# Nanobody mutants against a glutaredoxin domain-containing protein

The target is a glutaredoxin domain-containing protein from unclassified Candidatus Aminicenantes.

Target sequence: MDYLLFAYPNCNKCETLKKRLAETETAYAEYNLTQTQGKAKIREFINVIKRDDKGAIILPTLVAHTQGIVRAVINSAEEFDGWSKSRG

Starting nanobody, numbered sequentially along the chain: QVQLQESGGGLVQAGGSLRLSCAVSGISVSENDMYWYRQAPGKQRELVAIIFPGDLIVYADSAKGRFTISRDNTKNTVYLQMDNLKPEDTAVYYCNADSGGVHYWGQGTQVTVSS

Predicted structure:
Amino acid sequence: MDYLLFAYPNCNKCETLKKRLAETETAYAEYNLTQTQGKAKIREFINVIKRDDKGAIILPTLVAHTQGIVRAVINSAEEFDGWSKSRG
Amino acid sequence: QVQLQESGGGLVQAGGSLRLSCAVSGISVSENDMYWYRQAPGKQRELVAIIFPGDLIVYADSAKGRFTISRDNTKNTVYLQMDNLKPEDTAVYYCNADSGGVHYWGQGTQVTVSS
């Protein structure tokens, strides 16, 4: 299981999720949406990324995948906890 | 030559609204990543909103539910509609374009929200 984290600088919700990932020793690759690589990477997952009622991307977004096959799209530490329990 | 010019700032009472404009020349707002940032005195510049080609939008948490980024491709202009303004929204607001990895900045427009 591989994890991709999409975030932006100074995002409190992003830092809360990162702290939870560190506490559970969950490895992830972080992508900053204000940078070229982050912008390019999120477009690979555009069809699965969740959006709010105004069409904006919900951040943070943690994508759980196996070799590009998406298994979960997680937007909070609470959702990550629920995802981890349902796996086991 | 790429140029960005912000306008629409000013003094407004708390609860009020402002619409910022960013007029762009030299590049297309429809084909490039367009940003709003703000910077209050003594604070770091912070992201407010992004609009990507294809109208993919990001809001920082401070802007969610109150601010709306949009663009008018025929006028080559990006907007920030700011509603329910609060004193903590007081800052210089900057427009930014990312074209091919090169960032272009406007001069900024002052927004001051009084209680």

All structures and binding outcomes described here are computed rather than measured.

## 1. Ile57Trp

Binder Ile57, in CDR2, rests against target Ala56 and forms a backbone-to-backbone hydrogen bond with target Ile57. The mutant is predicted to be a worse binder than the starting design, which remains the working design. It cannot be placed reliably on the target, possibly because the bulky indole obstructs the close approach that backbone pairing needs.

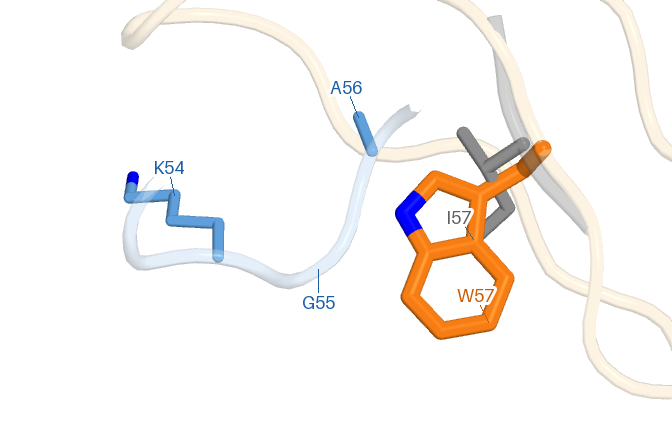
Ile57Trp near target Lys54, Gly55 and Ala56, with the old side chain gray, the new one orange and target residues blue. Only one of the repeated predictions is pictured each time, with dashes for its possible hydrogen bonds; only those that persist from model to model count as bonds in the text.

## 2. Phe52Tyr

Binder Phe52, in CDR2, lies against target Lys39. With Phe52Tyr, the modelled complex seems about as tightly bound, and the mutation is not kept. Tyrosine retains that contact and adds a hydrogen bond to the target Leu33 backbone. Binder Tyr35 loses its bond to target Lys39, however, which may cancel the gain.

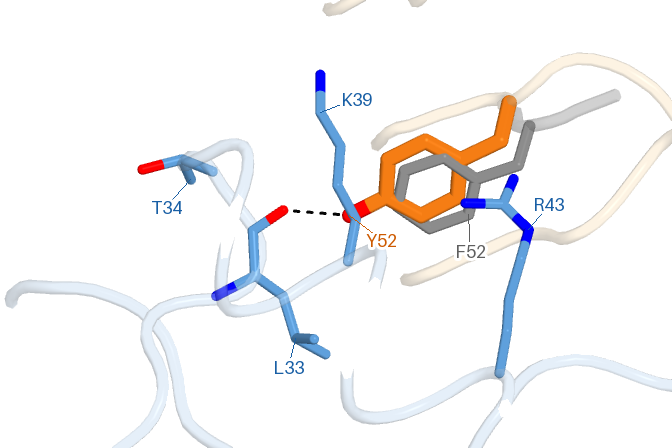
Phe52Tyr with target Leu33, Thr34, Lys39 and Arg43.

## 3. Phe52Leu + Gly101Ala

Binder Phe52 contacts target Lys39, while Gly101 in CDR3 only grazes target Thr36. The pair makes for an essentially unchanged binder in the prediction and is set aside. Leu52 still meets target Lys39, suggesting that an aliphatic side chain can supply this contact, and Ala101 finds no lasting partner.

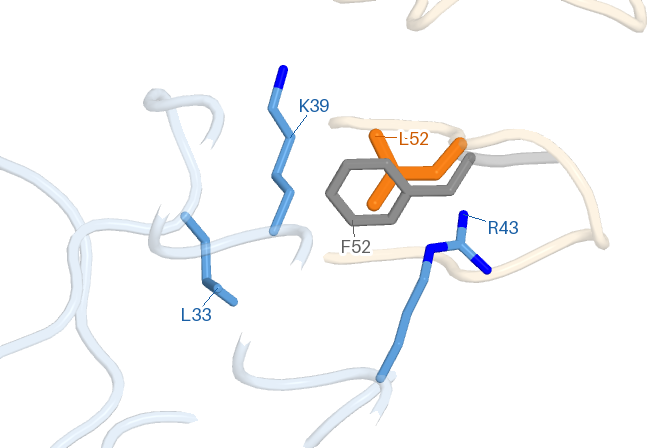
Phe52Leu with target Leu33, Lys39 and Arg43.

## 4. Asp33Gln + Phe52Asp

Binder Asp33, in CDR1, forms a salt bridge with target Lys39, which Phe52 also touches. These mutations leave predicted affinity about the same and are not adopted.

Gln33 hydrogen-bonds to target Lys39, and Asp52 forms salt bridges with target Lys39 and Arg43, so the negative charge effectively changes position. Binder Tyr35 and Asp98 gain hydrogen bonds, but Leu56 and Val58 lose contact with target Ile46 and Ile57, respectively. Polar gains may be offset by lost hydrophobic packing.

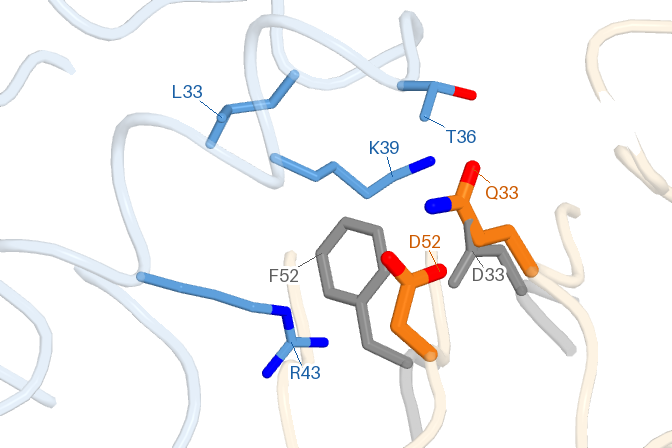
Asp33Gln + Phe52Asp with target Leu33, Thr36, Lys39 and Arg43.

## 5. Ile50Asn

Binder Ile50, in CDR2, makes only marginal contact with target Leu33. The mutant is predicted to bind about as well as the working design, which stays in place. Asn50 hydrogen-bonds to target Tyr8, and binder Thr68 bonds to target Lys54. Framework Asp61 gives up target Tyr8 and Lys13 for the backbone of target Asn12. The interface appears to rearrange without a net benefit.

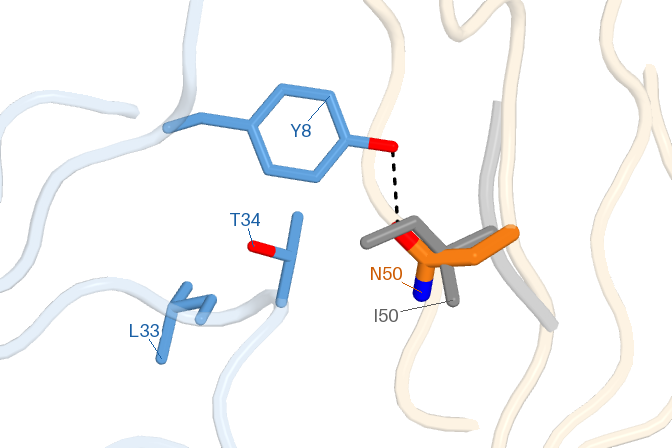
Ile50Asn with target Tyr8, Leu33 and Thr34.

## 6. Pro53Phe

Binder Pro53, in CDR2, just brushes target Arg43. With Pro53Phe, the modelled complex seems more tightly bound, and this mutant becomes the working design. The Phe53 backbone hydrogen-bonds to target Arg43, and binder Tyr35 gains a bond to the target Thr34 backbone. Removing proline's constraint may let the loop settle, while the aromatic ring offers more surface to the target helix.

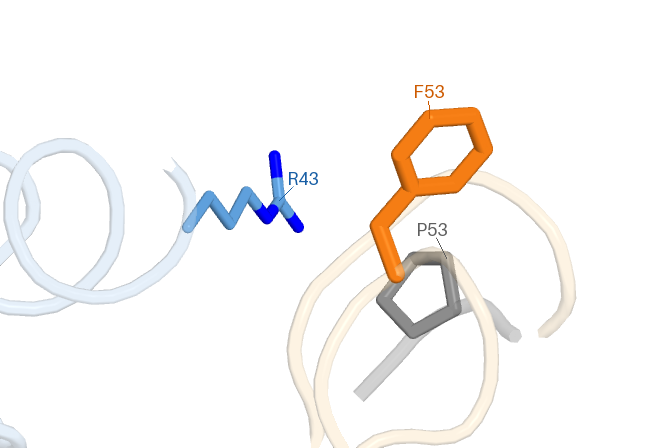
Pro53Phe with target Arg43.

## 7. Gly101Tyr

Binder Gly101 sits at the edge of the interface, lightly touching target Thr36. Gly101Tyr makes for a binder of similar predicted strength and is not carried forward. The tyrosine makes no persistent target contact, so its added bulk probably faces solvent.

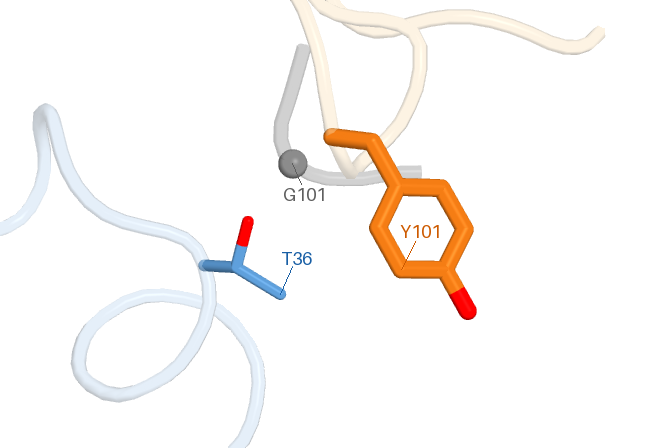
Gly101Tyr with target Thr36.

## 8. Ile57Thr

Binder Ile57 contacts target Ala56 and pairs through its backbone with target Ile57. The mutation raises predicted affinity and joins Pro53Phe in the working design.

Thr57 keeps the backbone pairing without leaning on target Ala56. Binder Phe52 shifts from target Lys39 to target Ile57, and Phe53 loses its hydrogen bond to target Arg43. These contacts do not clearly explain the gain. Given the tryptophan result, a small, β-branched side chain may simply suit the backbone pairing best.

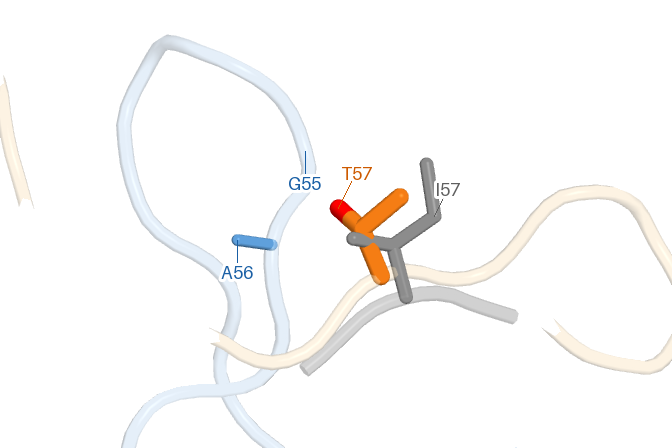
Ile57Thr with target Gly55 and Ala56.

## 9. Tyr35Lys + Leu56Ile

Binder Tyr35, in CDR1, touches target Thr34 and hydrogen-bonds to target Lys39. Leu56, in CDR2, nestles against target Ile46, Arg51 and Ile57. The mutant is predicted to be a far worse binder than the working design and is discarded.

No dependable binding mode emerges. Lys35 would put a positive charge beside target Lys39, and isoleucine's earlier branching could fit the hydrophobic patch poorly. Either or both may be responsible.

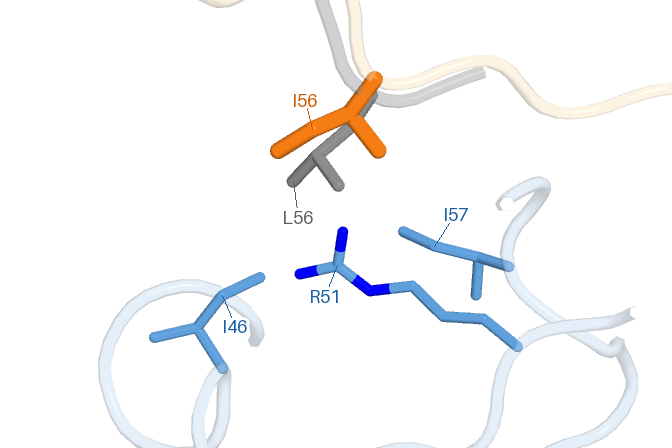
Leu56Ile laid onto the earlier design's pose, with target Ile46, Arg51 and Ile57.

## 10. Phe52Leu + His103Thr

Binder Phe52 now rests on target Ile57, and His103 in CDR3 grazes target Thr34. With this pair, the modelled complex seems far more loosely bound, and neither mutation is kept.

Leu52 contacts target Lys39 instead of target Ile57, while Thr103 has no stable partner. Leucine was tolerated in mutant 3, so either His103 matters more than its light contact suggests or the phenyl ring has become important in its new position.

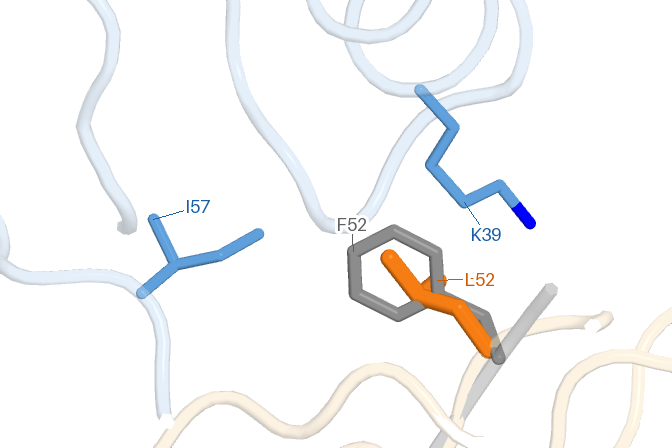
Phe52Leu with target Lys39 and Ile57.

## 11. Gly101Asp

Binder Gly101 still lies just within reach of target Thr36. Gly101Asp makes for an essentially unchanged binder in the prediction and is left out. Binder Phe52 regains contact with target Lys39, but the aspartate, like alanine and tyrosine before it, does not engage the target. Side chains here appear to contribute little.

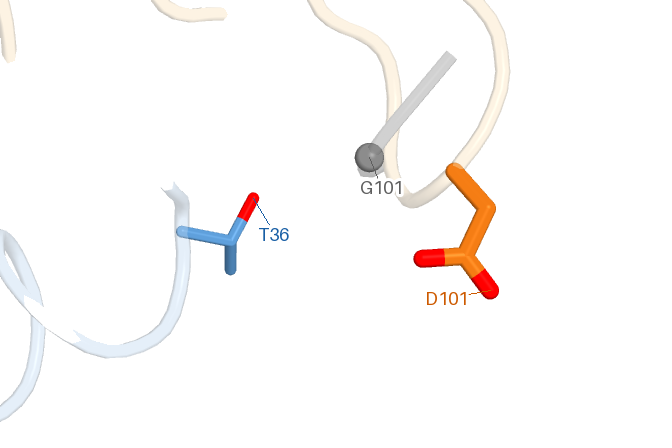
Gly101Asp with target Thr36.

## 12. Phe53Pro

Binder Phe53 lies against target Arg43 and Ile46, and this mutation restores the starting proline. It lowers predicted affinity, so Phe53 stays. Proline scarcely reaches target Arg43, and binder Phe52 moves from target Ile57 back to target Lys39. The result suggests that phenylalanine's packing remains useful even without its earlier backbone hydrogen bond.

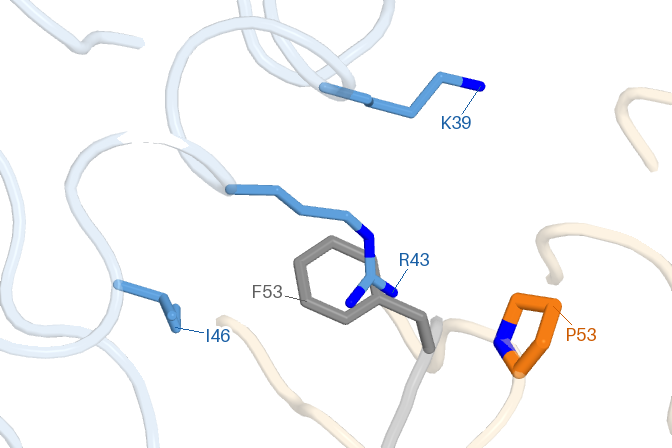
Phe53Pro with target Lys39, Arg43 and Ile46.

## 13. Phe52Glu + Val58Ala

Binder Phe52 and Val58, both in CDR2, contact target Ile57, and Val58 also reaches target Leu59. The mutant is predicted to be a far worse binder than the working design and is dropped. Its position on the target is uncertain. Both mutations remove nonpolar surface from the same patch, a plausible cause, although their effects cannot be separated and an acid at position 52 was tolerated in mutant 4.

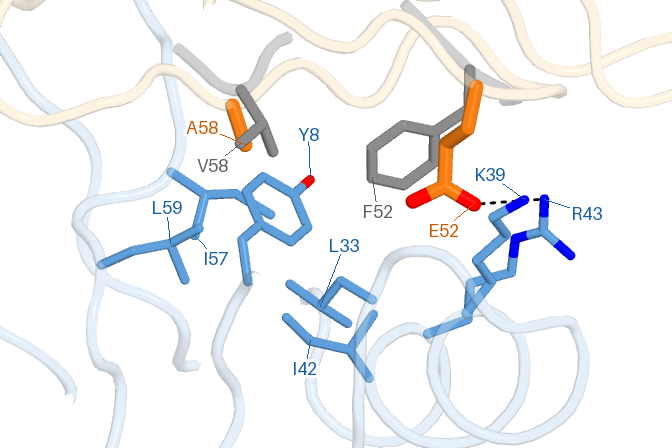
Phe52Glu + Val58Ala with target Tyr8, Leu33, Lys39, Ile42, Arg43, Ile57 and Leu59.

## 14. Tyr35Glu + Tyr59Trp

Binder Tyr35 touches target Thr34 and hydrogen-bonds to target Lys39, while Tyr59 in CDR2 covers target Ala56. With both mutations, the modelled complex seems just about as tightly bound, and the working design is unchanged.

Glu35 forms a salt bridge with target Lys39 as binder Asp33 loses its own, apparently exchanging one partner for another. Trp59 only skims target Tyr8 and Ala56. New contacts from binder Ile50 and Gly101 bring no evident net gain.

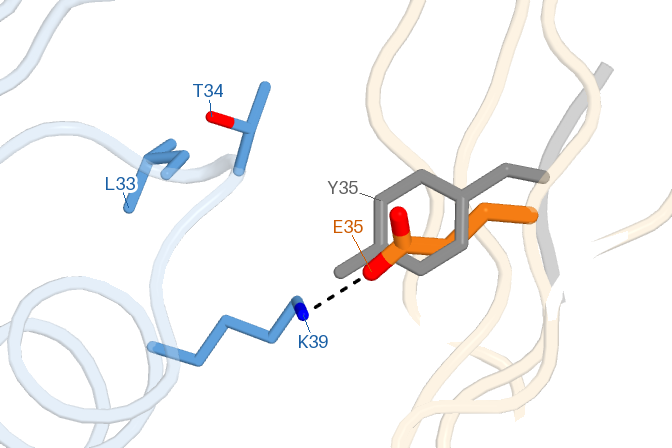
Tyr35Glu with target Leu33, Thr34 and Lys39.

## 15. Asp55Tyr + Asp98Glu

Binder Asp55, in CDR2, has no regular target contact, and Asp98 in CDR3 forms a salt bridge with target Lys39. The pair makes for a better predicted binder, and both mutations enter the working design.

Glu98 keeps the salt bridge and adds a hydrogen bond to target Thr36, while Tyr55 lightly touches target Ile46 and Arg51. Binder Phe52 gains packing against target Lys39 and Ile42, and Phe53 against target Lys39. Closer seating on this helix may explain the improvement, but neither mutation can be credited alone.

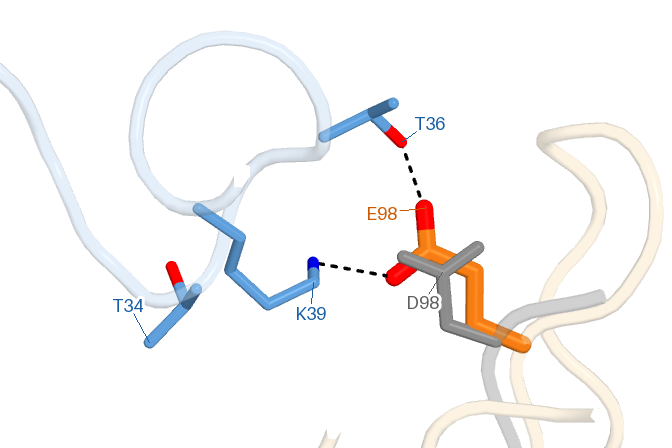
Asp98Glu with target Thr34, Thr36 and Lys39.

## 16. Tyr35Phe + Leu56Val

Binder Tyr35 hydrogen-bonds to target Lys39 and the target Thr34 backbone, and Leu56 spans target Ile46 and Ile57. These mutations lower predicted affinity and are not retained.

Lacking a hydroxyl, Phe35 touches target Thr34 but makes neither hydrogen bond. The shorter Val56 reaches only target Ile57. Binder Phe53 and Val58 also lose target Ala40 and Leu59, respectively, so polar and hydrophobic losses may both contribute.

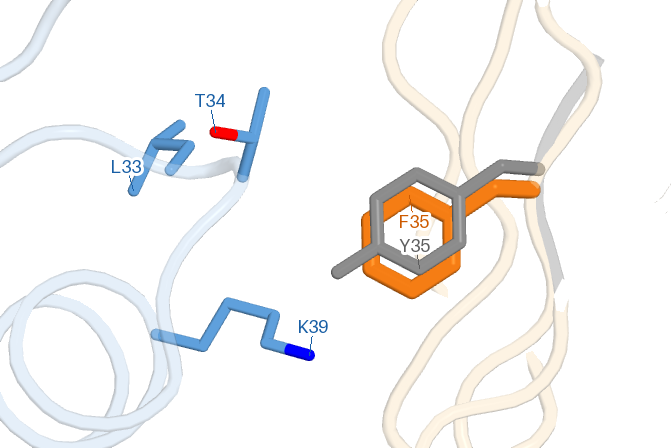
Tyr35Phe with target Leu33, Thr34 and Lys39.

## 17. Tyr35His

Binder Tyr35 again starts with its bonds to target Lys39 and the backbone of target Thr34. The mutant is predicted to be a better binder and becomes the working design.

His35 keeps the hydrogen bond to target Lys39 while releasing target Thr34. Binder Phe52 gains contact with target Leu33, and Glu98 with target Gln35. The smaller ring may satisfy the lysine while letting neighboring residues move closer.

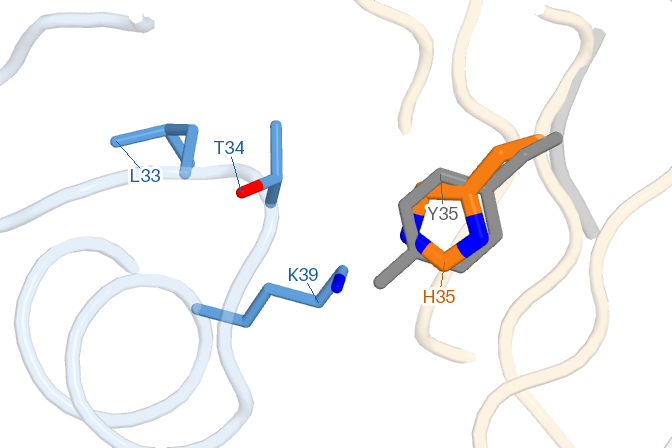
Tyr35His with target Leu33, Thr34 and Lys39.

## 18. Phe53Val + Leu56Asp

Binder Phe53 lies across target Lys39, Ala40 and Arg43, and Leu56 contacts target Ile46 and Ile57. With this pair, the modelled complex seems more loosely bound, so the working design stands.

Val53 only grazes target Arg43. Asp56 forms a salt bridge with target Arg51 but loses target Ile46, and binder Asp33 gains a bridge to target Arg43. Packing by binder Ile50 and Phe52 also recedes. The new, probably exposed charge pairs appear not to repay the lost nonpolar contact.

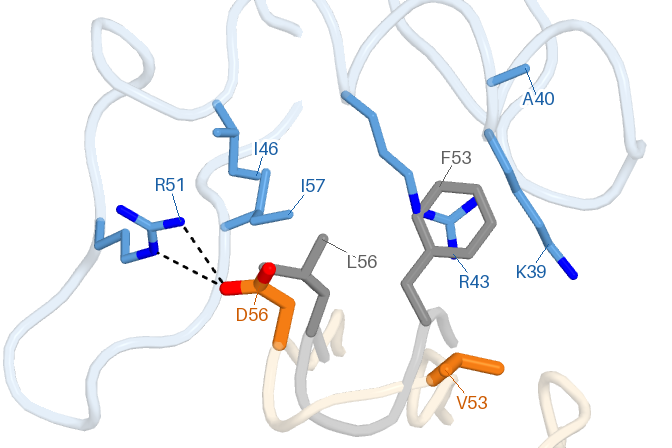
Phe53Val + Leu56Asp with target Lys39, Ala40, Arg43, Ile46, Arg51 and Ile57.

## 19. Glu98Asp

Binder Glu98 touches target Gln35, hydrogen-bonds to target Thr36 and forms a salt bridge with target Lys39. Restoring aspartate makes for a binder of about equal predicted strength, and Glu98 is retained.

Asp98 preserves the hydrogen bonds and salt bridge, though with less packing, so the carboxylate seems to matter more than its reach. This hints that Asp55Tyr contributed in mutant 15, although position 35 has changed since then.

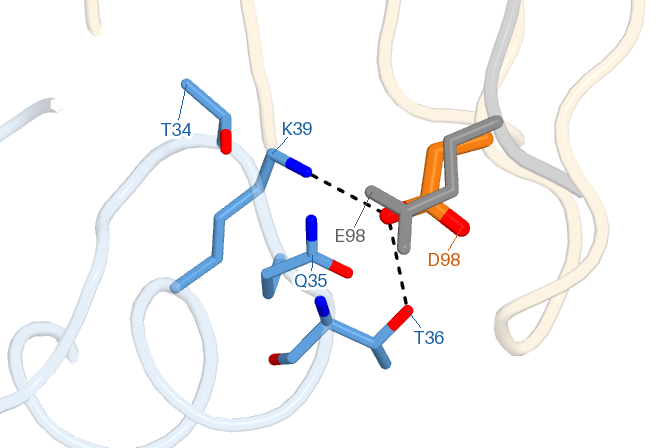
Glu98Asp with target Thr34, Gln35, Thr36 and Lys39.

## Final design

The best design is mutant 17, carrying Tyr35His + Pro53Phe + Asp55Tyr + Ile57Thr + Asp98Glu. It is predicted to bind far better than the starting nanobody, and its interface is modelled with confidence.

Final sequence: QVQLQESGGGLVQAGGSLRLSCAVSGISVSENDMHWYRQAPGKQRELVAIIFFGYLTVYADSAKGRFTISRDNTKNTVYLQMDNLKPEDTAVYYCNAESGGVHYWGQGTQVTVSS

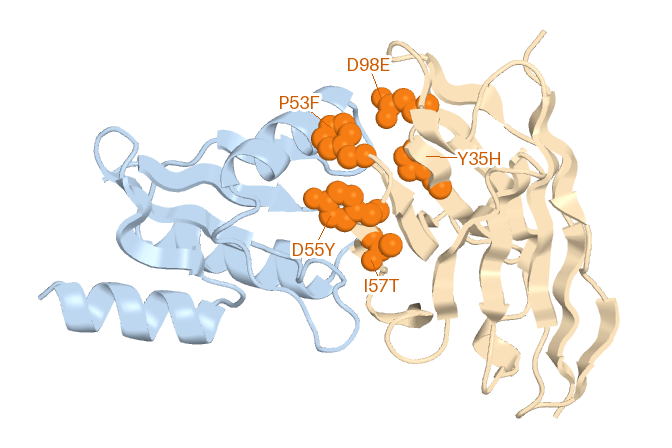
The whole final complex, with the target pale blue, the binder pale orange and side chains that differ from the start as orange spheres.

## What the target wants from a binder

The predictions favor surrounding target Lys39 with acids and hydrogen-bond acceptors. Binder Asp33 and either acid at position 98 supply salt bridges, and histidine is the best partner tested at position 35.

They also favor a hydrophobic CDR2. Binder Phe52 and Phe53 cover the target helix from Lys39 to Arg43, while Leu56 and Val58 meet target Ile46, Ile57 and Leu59. Small, β-branched threonine suits binder position 57, whose backbone pairs with target Ile57. Around this core, framework Leu47, Ala60 and Asp61 contact target Tyr8, and binder His103 bonds to target Thr34 and Gln35. Binder Tyr55 is worth keeping, although its role is not isolated.

The predictions argue against tryptophan at binder position 57 and proline at 53. Less certainly, because the mutations came in pairs, they disfavor lysine or phenylalanine at 35, replacing Leu56 or His103, and shrinking Phe53 or Val58. New side chains at position 101 offer no predicted benefit, and neither do polar contacts gained at the expense of hydrophobic packing.